Designing a minibinder for a Bacteroidales HEPN AbiU2-like domain-containing protein

This site on the HEPN AbiU2-like domain-containing protein posed a mixed chemical problem: an isoleucine-rich strand offered backbone hydrogen bonds, while the neighbouring helices set hydrophobic side chains among charged ones. All structures and outcomes here were computed, not measured, and real binding may differ.

Target sequence: MDDDLRKEISDFFLTDSSGYLARYRALINVFTNISTRSKILVDLLFSFECSLKSLIFLRSDSDEKSTYKIIRTHNLSNLLSKVDTANFQDIANFILDEKLDDISVGVRYTLEANVKFREHGLLGSKYYETIASYHWIDKVYQEAKKLNEFVRNESISMFGLITIINIQDIDINKLIDRENRIRNINKP

Starting 68-residue binder: KRVIVLVSDDPEDLAELREVARRYVDEHGHDDDIIIIVTPGGGTSVVVVVPSDLRRGIIDFLRRREER

Co-folded model of the target and the binder:
């Protein structure tokens, strides 16, 4: 995968990761029940997911279609297995030790949130210890933010913050080819 | 924040690129993440990542330039 395509695809995922963190910040103090707390937690799970997908693209030695196929999952443990975690091991350990995959993004649906968090018709200890706990969910947010910042810093280290485009050296066919490769990334 | 510098040594290119940049900023003017600079100069920079709407504006400019 060429460097321009790698950066652009990884930037799409990193943008989404940041968007989910922004949604959390905007909503955490007004989302206070099982249905809404479950959705805001899923936003944090999506932030982790998108950060990991961005990192997988940054480091991929394969083409964009092959790389896209291996990231078709919401399972954070699976995504963590696709990258070397040595430089963010504490964040990787947090994801695994808190068993974030057990909560599942499916709890964004109120039915599934009730299945996960109710015991005998009442909100169970898992609810009060996780998504209802400001301390716990703030810790999840801080770790998702750290991962987002780690991936952003790696992108900056590879490509820099300043893009210089000399119009007289640009090949229009390469720009069009990149658009087409992105448009077709999910096609066989 | 990210800086994108569009460079040409042709004054006609610069005038058109400033219009491309202006239109992009008008569509995204509430997003402070990107600064676009259009300046005379040279150097080598080939195929660099820019937002998709800016890339489309550059492609359209390049097509018009070929017709000149």

Each mutant was made from the best binder so far, the incumbent, and compared with it.

The first mutant had G to N at position 42 and V to L at position 47, loop sites that grazed target N166 and D4, respectively. Carrying both, the binder was predicted to attach more firmly, and it became the incumbent. N42 remained peripheral, while L47 lay against target K7 and F159 and made a backbone hydrogen bond to T163. Leucine's longer reach probably helped, though neither mutation was tested alone.

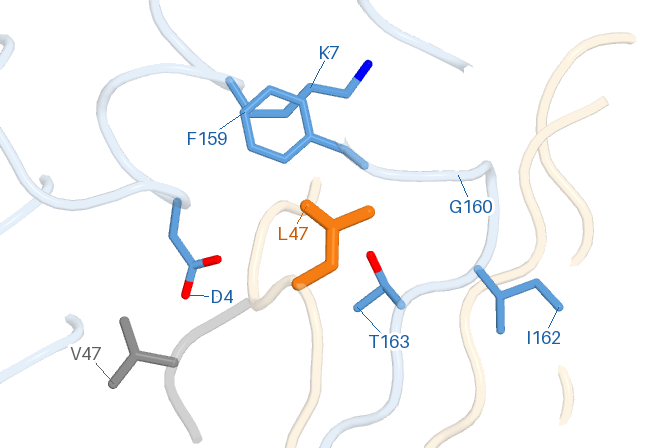
V to L at position 47 (old side chain gray, new orange), with target K7, F159 and T163 in blue. Each close-up shows one of several predicted models, with close polar atoms joined by dashes; the description keeps to bonds found in a majority of the models.

V to K at position 5 and V to L at position 48 replaced a strand residue touching target I164 and a loop residue touching I165 and I170. The predicted outcome for engagement was a loss. K5 preserved its contacts, but L48 lost target I165, suggesting that leucine fitted less well there.

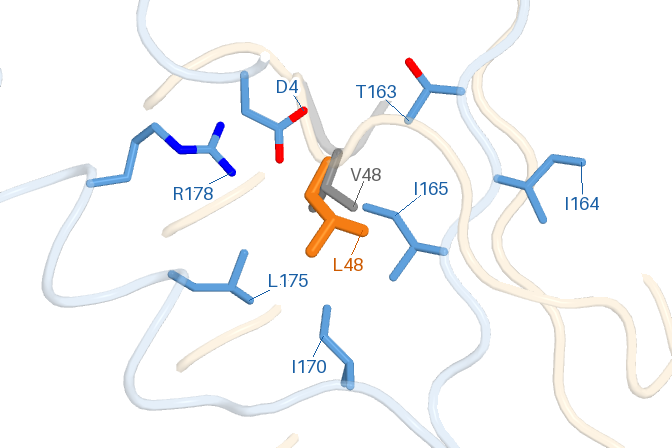
V to L at position 48, with target I165 and I170.

Next came R to A at position 2, L to F at position 47 and V to A at position 49. R2 had grazed target D11, L47 had touched K7 and F159, and V49 had covered D4, K7 and E8. With these mutations, modelled binding suffered. F47 added target D3 and D4, but A49 kept only K7, so lost coverage of that helix may have outweighed the gain.

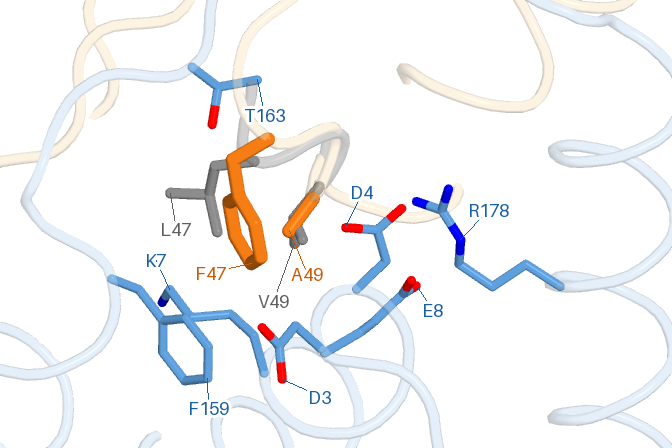
L to F at position 47 and V to A at position 49, with target D4, K7, E8 and F159.

L to V at position 17, L to W at position 62 and R to M at position 65 altered helical residues touching target I167, with L62 also reaching I170 and I172. This binder was expected to attach far less firmly. It could not be placed reliably, so crowding by tryptophan remained only a guess.

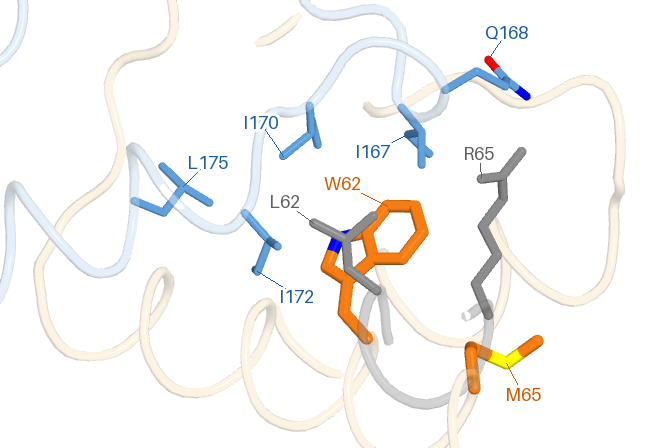
L to W at position 62 and R to M at position 65, with target I167, I170 and I172.

L to V at position 6 and I to V at position 59 shortened a strand residue against target I165 and a helical residue against I172, L175 and I176. The computed result was weaker engagement. V6 switched to target I167, while V59 kept its partners, perhaps filling the space between them less completely.

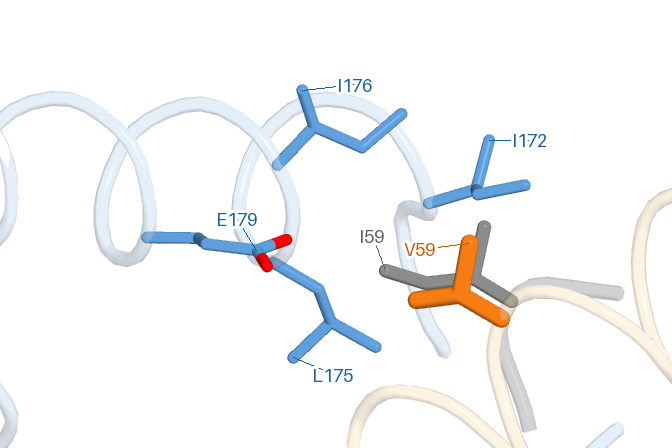
I to V at position 59, with target I172, L175 and I176.

Another mutant combined V to K at position 5, T to P at position 44 and S to P at position 52. V5 had paired with the target strand, loop residue T44 had grazed target I164 and D169, and S52, in the second helix, had no steady partner. Here predicted binding improved greatly, and this became the incumbent. P52 met target F12, while the other two sites kept their contacts. Proline against an aromatic ring may have helped, as may a stiffer backbone, but no mutation was isolated.

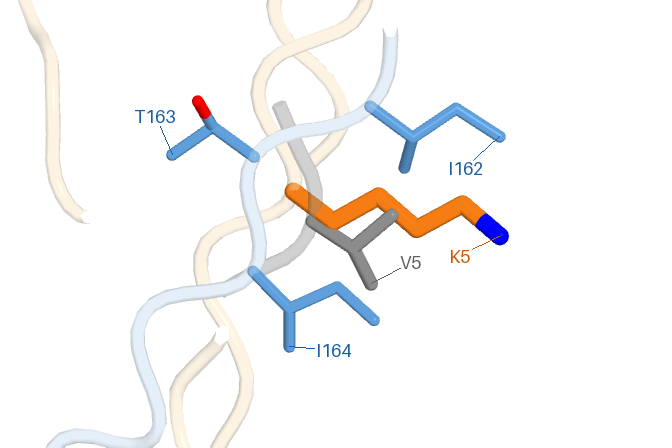
V to K at position 5, with target I162, T163 and I164.

V to K at position 49 and L to Y at position 62 changed residues resting, respectively, on target D4, K7 and E8 and on I167, I170 and I172. Carrying them, the binder was predicted to hold far less firmly. K49 sat near target K7, L47 lost target K7 and F159, and Y62 lost target I167. Repulsion between the lysines plausibly displaced the loop.

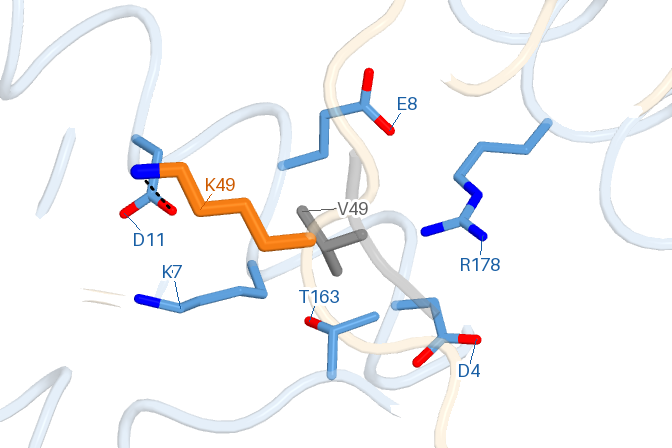
V to K at position 49, with target D4, K7 and E8.

V to I at position 3 and D to N at position 9 involved residues whose backbones bonded to the target, the former to L161 and T163, the latter to Q168. The modelled outcome was essentially no change, and the incumbent stayed. I3 added target I162 and N9 engaged Q168 further, but these contacts apparently contributed little.

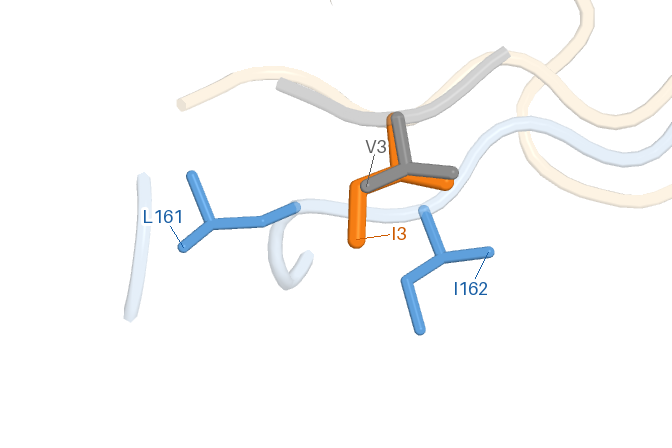
V to I at position 3, with target L161 and I162.

V to T at position 7, L to V at position 17 and L to M at position 47 followed. V7 had paired with target I165 and I167, L17 had touched I167, and L47 had met K7, F159 and T163. In this case, computed binding suffered badly. T7 and V17 kept their partners, but M47 lost target K7 and T163 while gaining D4, and binder V3 lost its bond to target L161. Both loop and strand may have loosened.

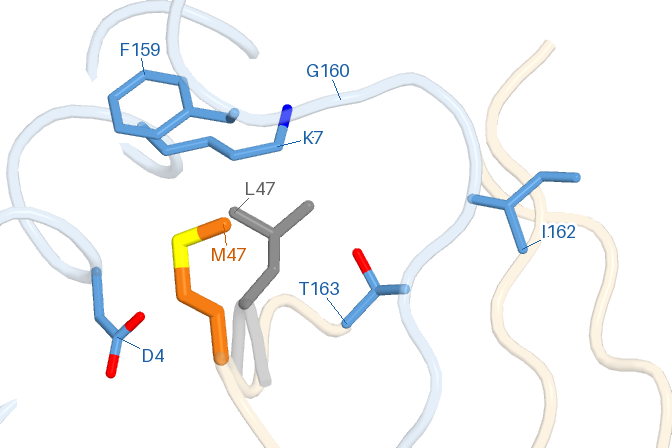
L to M at position 47, with target D4, K7 and F159.

I to S at position 4, D to Q at position 9 and V to Y at position 48 replaced residues contacting target T163, Q168, and the I165 and I170 pair, respectively. The mutant was expected to attach much more weakly and had no dependable placement. Tyrosine may have been too bulky for position 48, consistent with the earlier leucine.

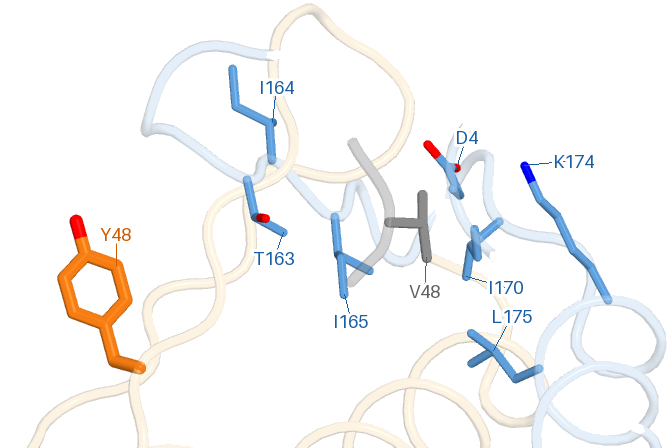
V to Y at position 48, overlaid on the incumbent's pose, with target I165 and I170.

V to N at position 7, P to E at position 52 and L to K at position 62 altered residues meeting the target's strand, its F12 and its isoleucine patch around I170, respectively. The predicted outcome was a large loss. No trustworthy complex emerged, but burying polar groups against these nonpolar surfaces was probably costly.

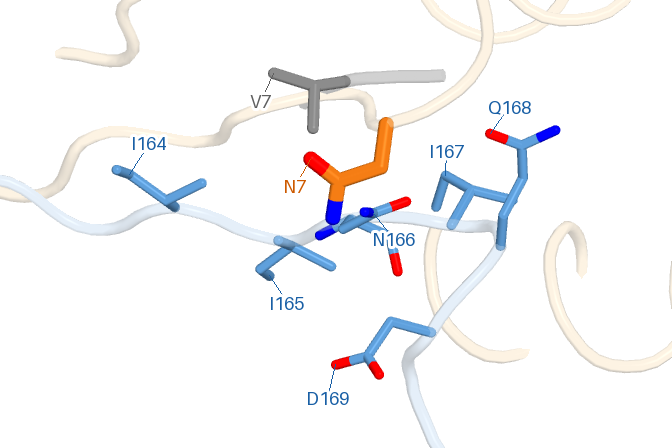
V to N at position 7, overlaid on the incumbent's pose, with target I165 and I167.

V to A at position 3, K to T at position 5 and S to D at position 8 all fell in the binder's strand. V3 and K5 had paired along target L161, T163 and I165, while S8 had skimmed I167 and Q168. On this combination, modelled binding suffered severely, leaving the arrangement uncertain. Alanine and aspartate, both poor strand formers, may have undermined the pairing.

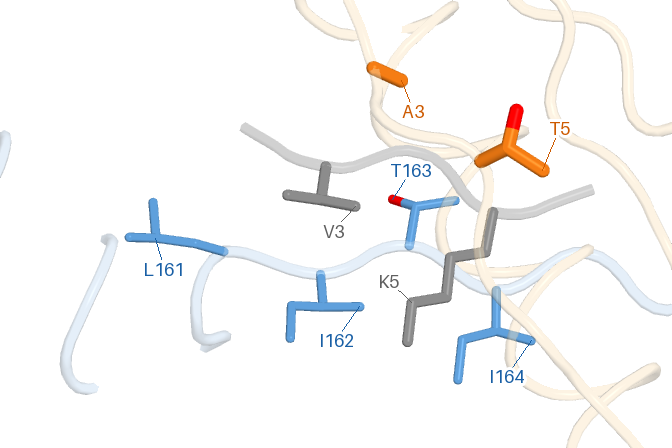
K to T at position 5 and V to A at position 3, overlaid on the incumbent's pose, with target L161 to I164.

L to I at position 6, D to E at position 10 and N to Q at position 42 came next. L6 had rested on target I165, while the other two had brushed Q168 and N166. This binder was predicted to attach about as firmly and was not kept. I6 switched to target I167, as valine had, suggesting that the switch itself was tolerable.

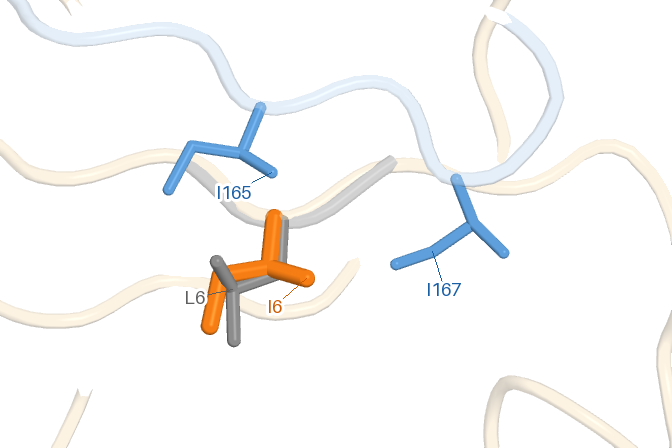
L to I at position 6, with target I165 and I167.

D to E at position 9 and D to E at position 13 lengthened a residue bonded through its backbone to target Q168 and another grazing I167. The computed effect on engagement was negligible, and the incumbent stayed. E9 lost that bond and both glutamates made only glancing contact, suggesting a permissive edge.

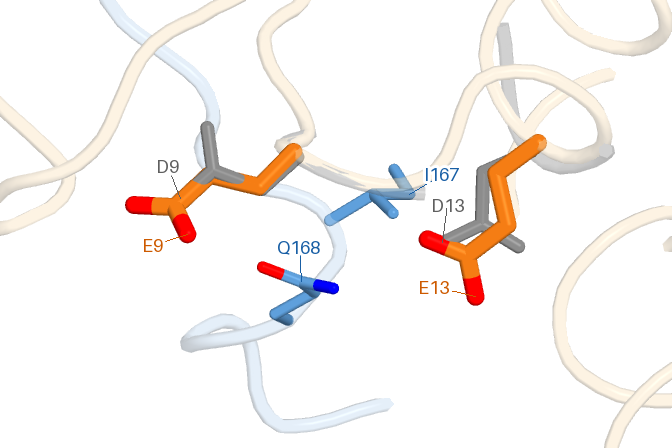
D to E at positions 9 and 13, with target I167 and Q168.

G to P at position 43 and P to R at position 52 replaced a loop residue bonded through its backbone to target N166 and the partner of target F12. With this pair, predicted binding suffered heavily, and no reliable contacts could be read. Proline lacks glycine's flexibility and amide hydrogen, and arginine may have suited F12 poorly; either could have been responsible.

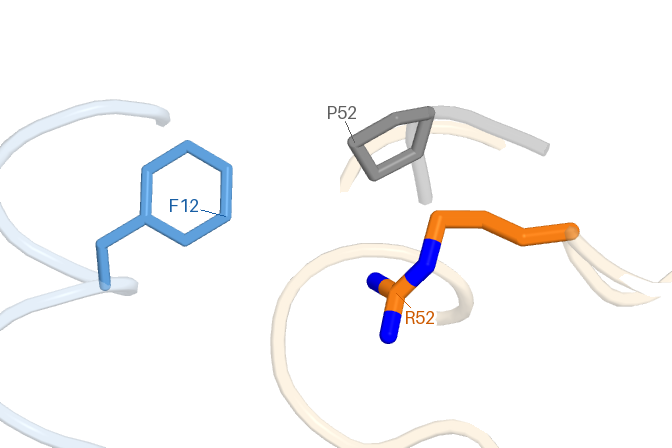
P to R at position 52, overlaid on the incumbent's pose, with target F12.

Another mutant had D to M at position 9, V to R at position 46 and V to Q at position 50. The backbones of D9 and V46 had bonded to target Q168 and I164, respectively, while V50 had grazed E8, T163 and I165. It was expected to attach far less firmly. No credible placement was available to explain this, though long polar side chains may have disrupted the loop.

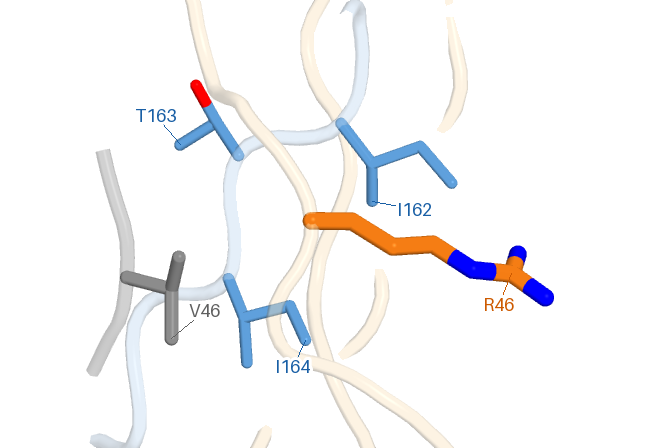
V to R at position 46, overlaid on the incumbent's pose, with target I162, T163 and I164.

The best design was the sixth mutant, which carried K5, N42, P44, L47 and P52. Its interface was modelled with confidence, and its predicted binding was far better than that of the starting binder.

Final sequence: KRVIKLVSDDPEDLAELREVARRYVDEHGHDDDIIIIVTPGNGPSVLVVVPPDLRRGIIDFLRRREER

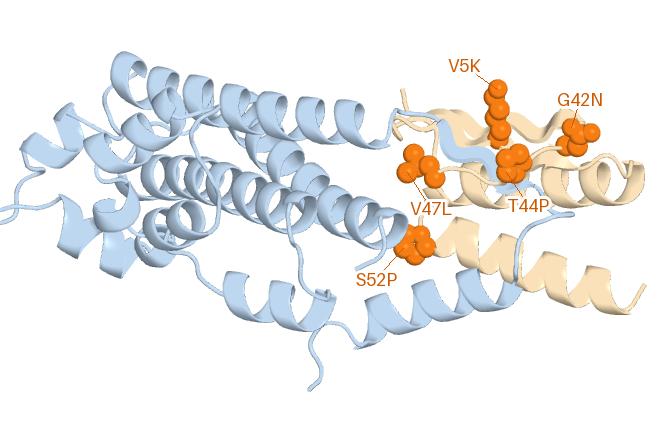
The final complex, with the target pale blue, the binder pale orange and side chains changed from the start as orange spheres.

The predictions favored a binder that held the target strand through backbone bonds: positions 3, 5 and 7 paired with target L161, T163, I165 and I167, and position 46 with I164. Valine or isoleucine served at 3, lysine was accommodated at 5, and valine remained at 7 and 46. The loop did best with glycine at 43 and medium-sized aliphatic residues beyond it: L47 against target K7 and F159, V48 against I165 and I170, and V49 against D4, K7 and E8. In the binder's helices, the favored arrangement put P52 on target F12 and L17, I59 and L62 on the hydrophobic surface from I167 to I176. Binder R55 and R56 formed salt bridges with target E8 and E179 but were never varied.

Because mutations always came in groups, these preferences remained inferences. The predictions tolerated conservative changes near target Q168, but argued against bulk at 48 and 62, shortening at 17, 49 and 59, positive charge beside target K7, poor strand formers in the pairing segment, and polar replacements at the main hydrophobic contacts.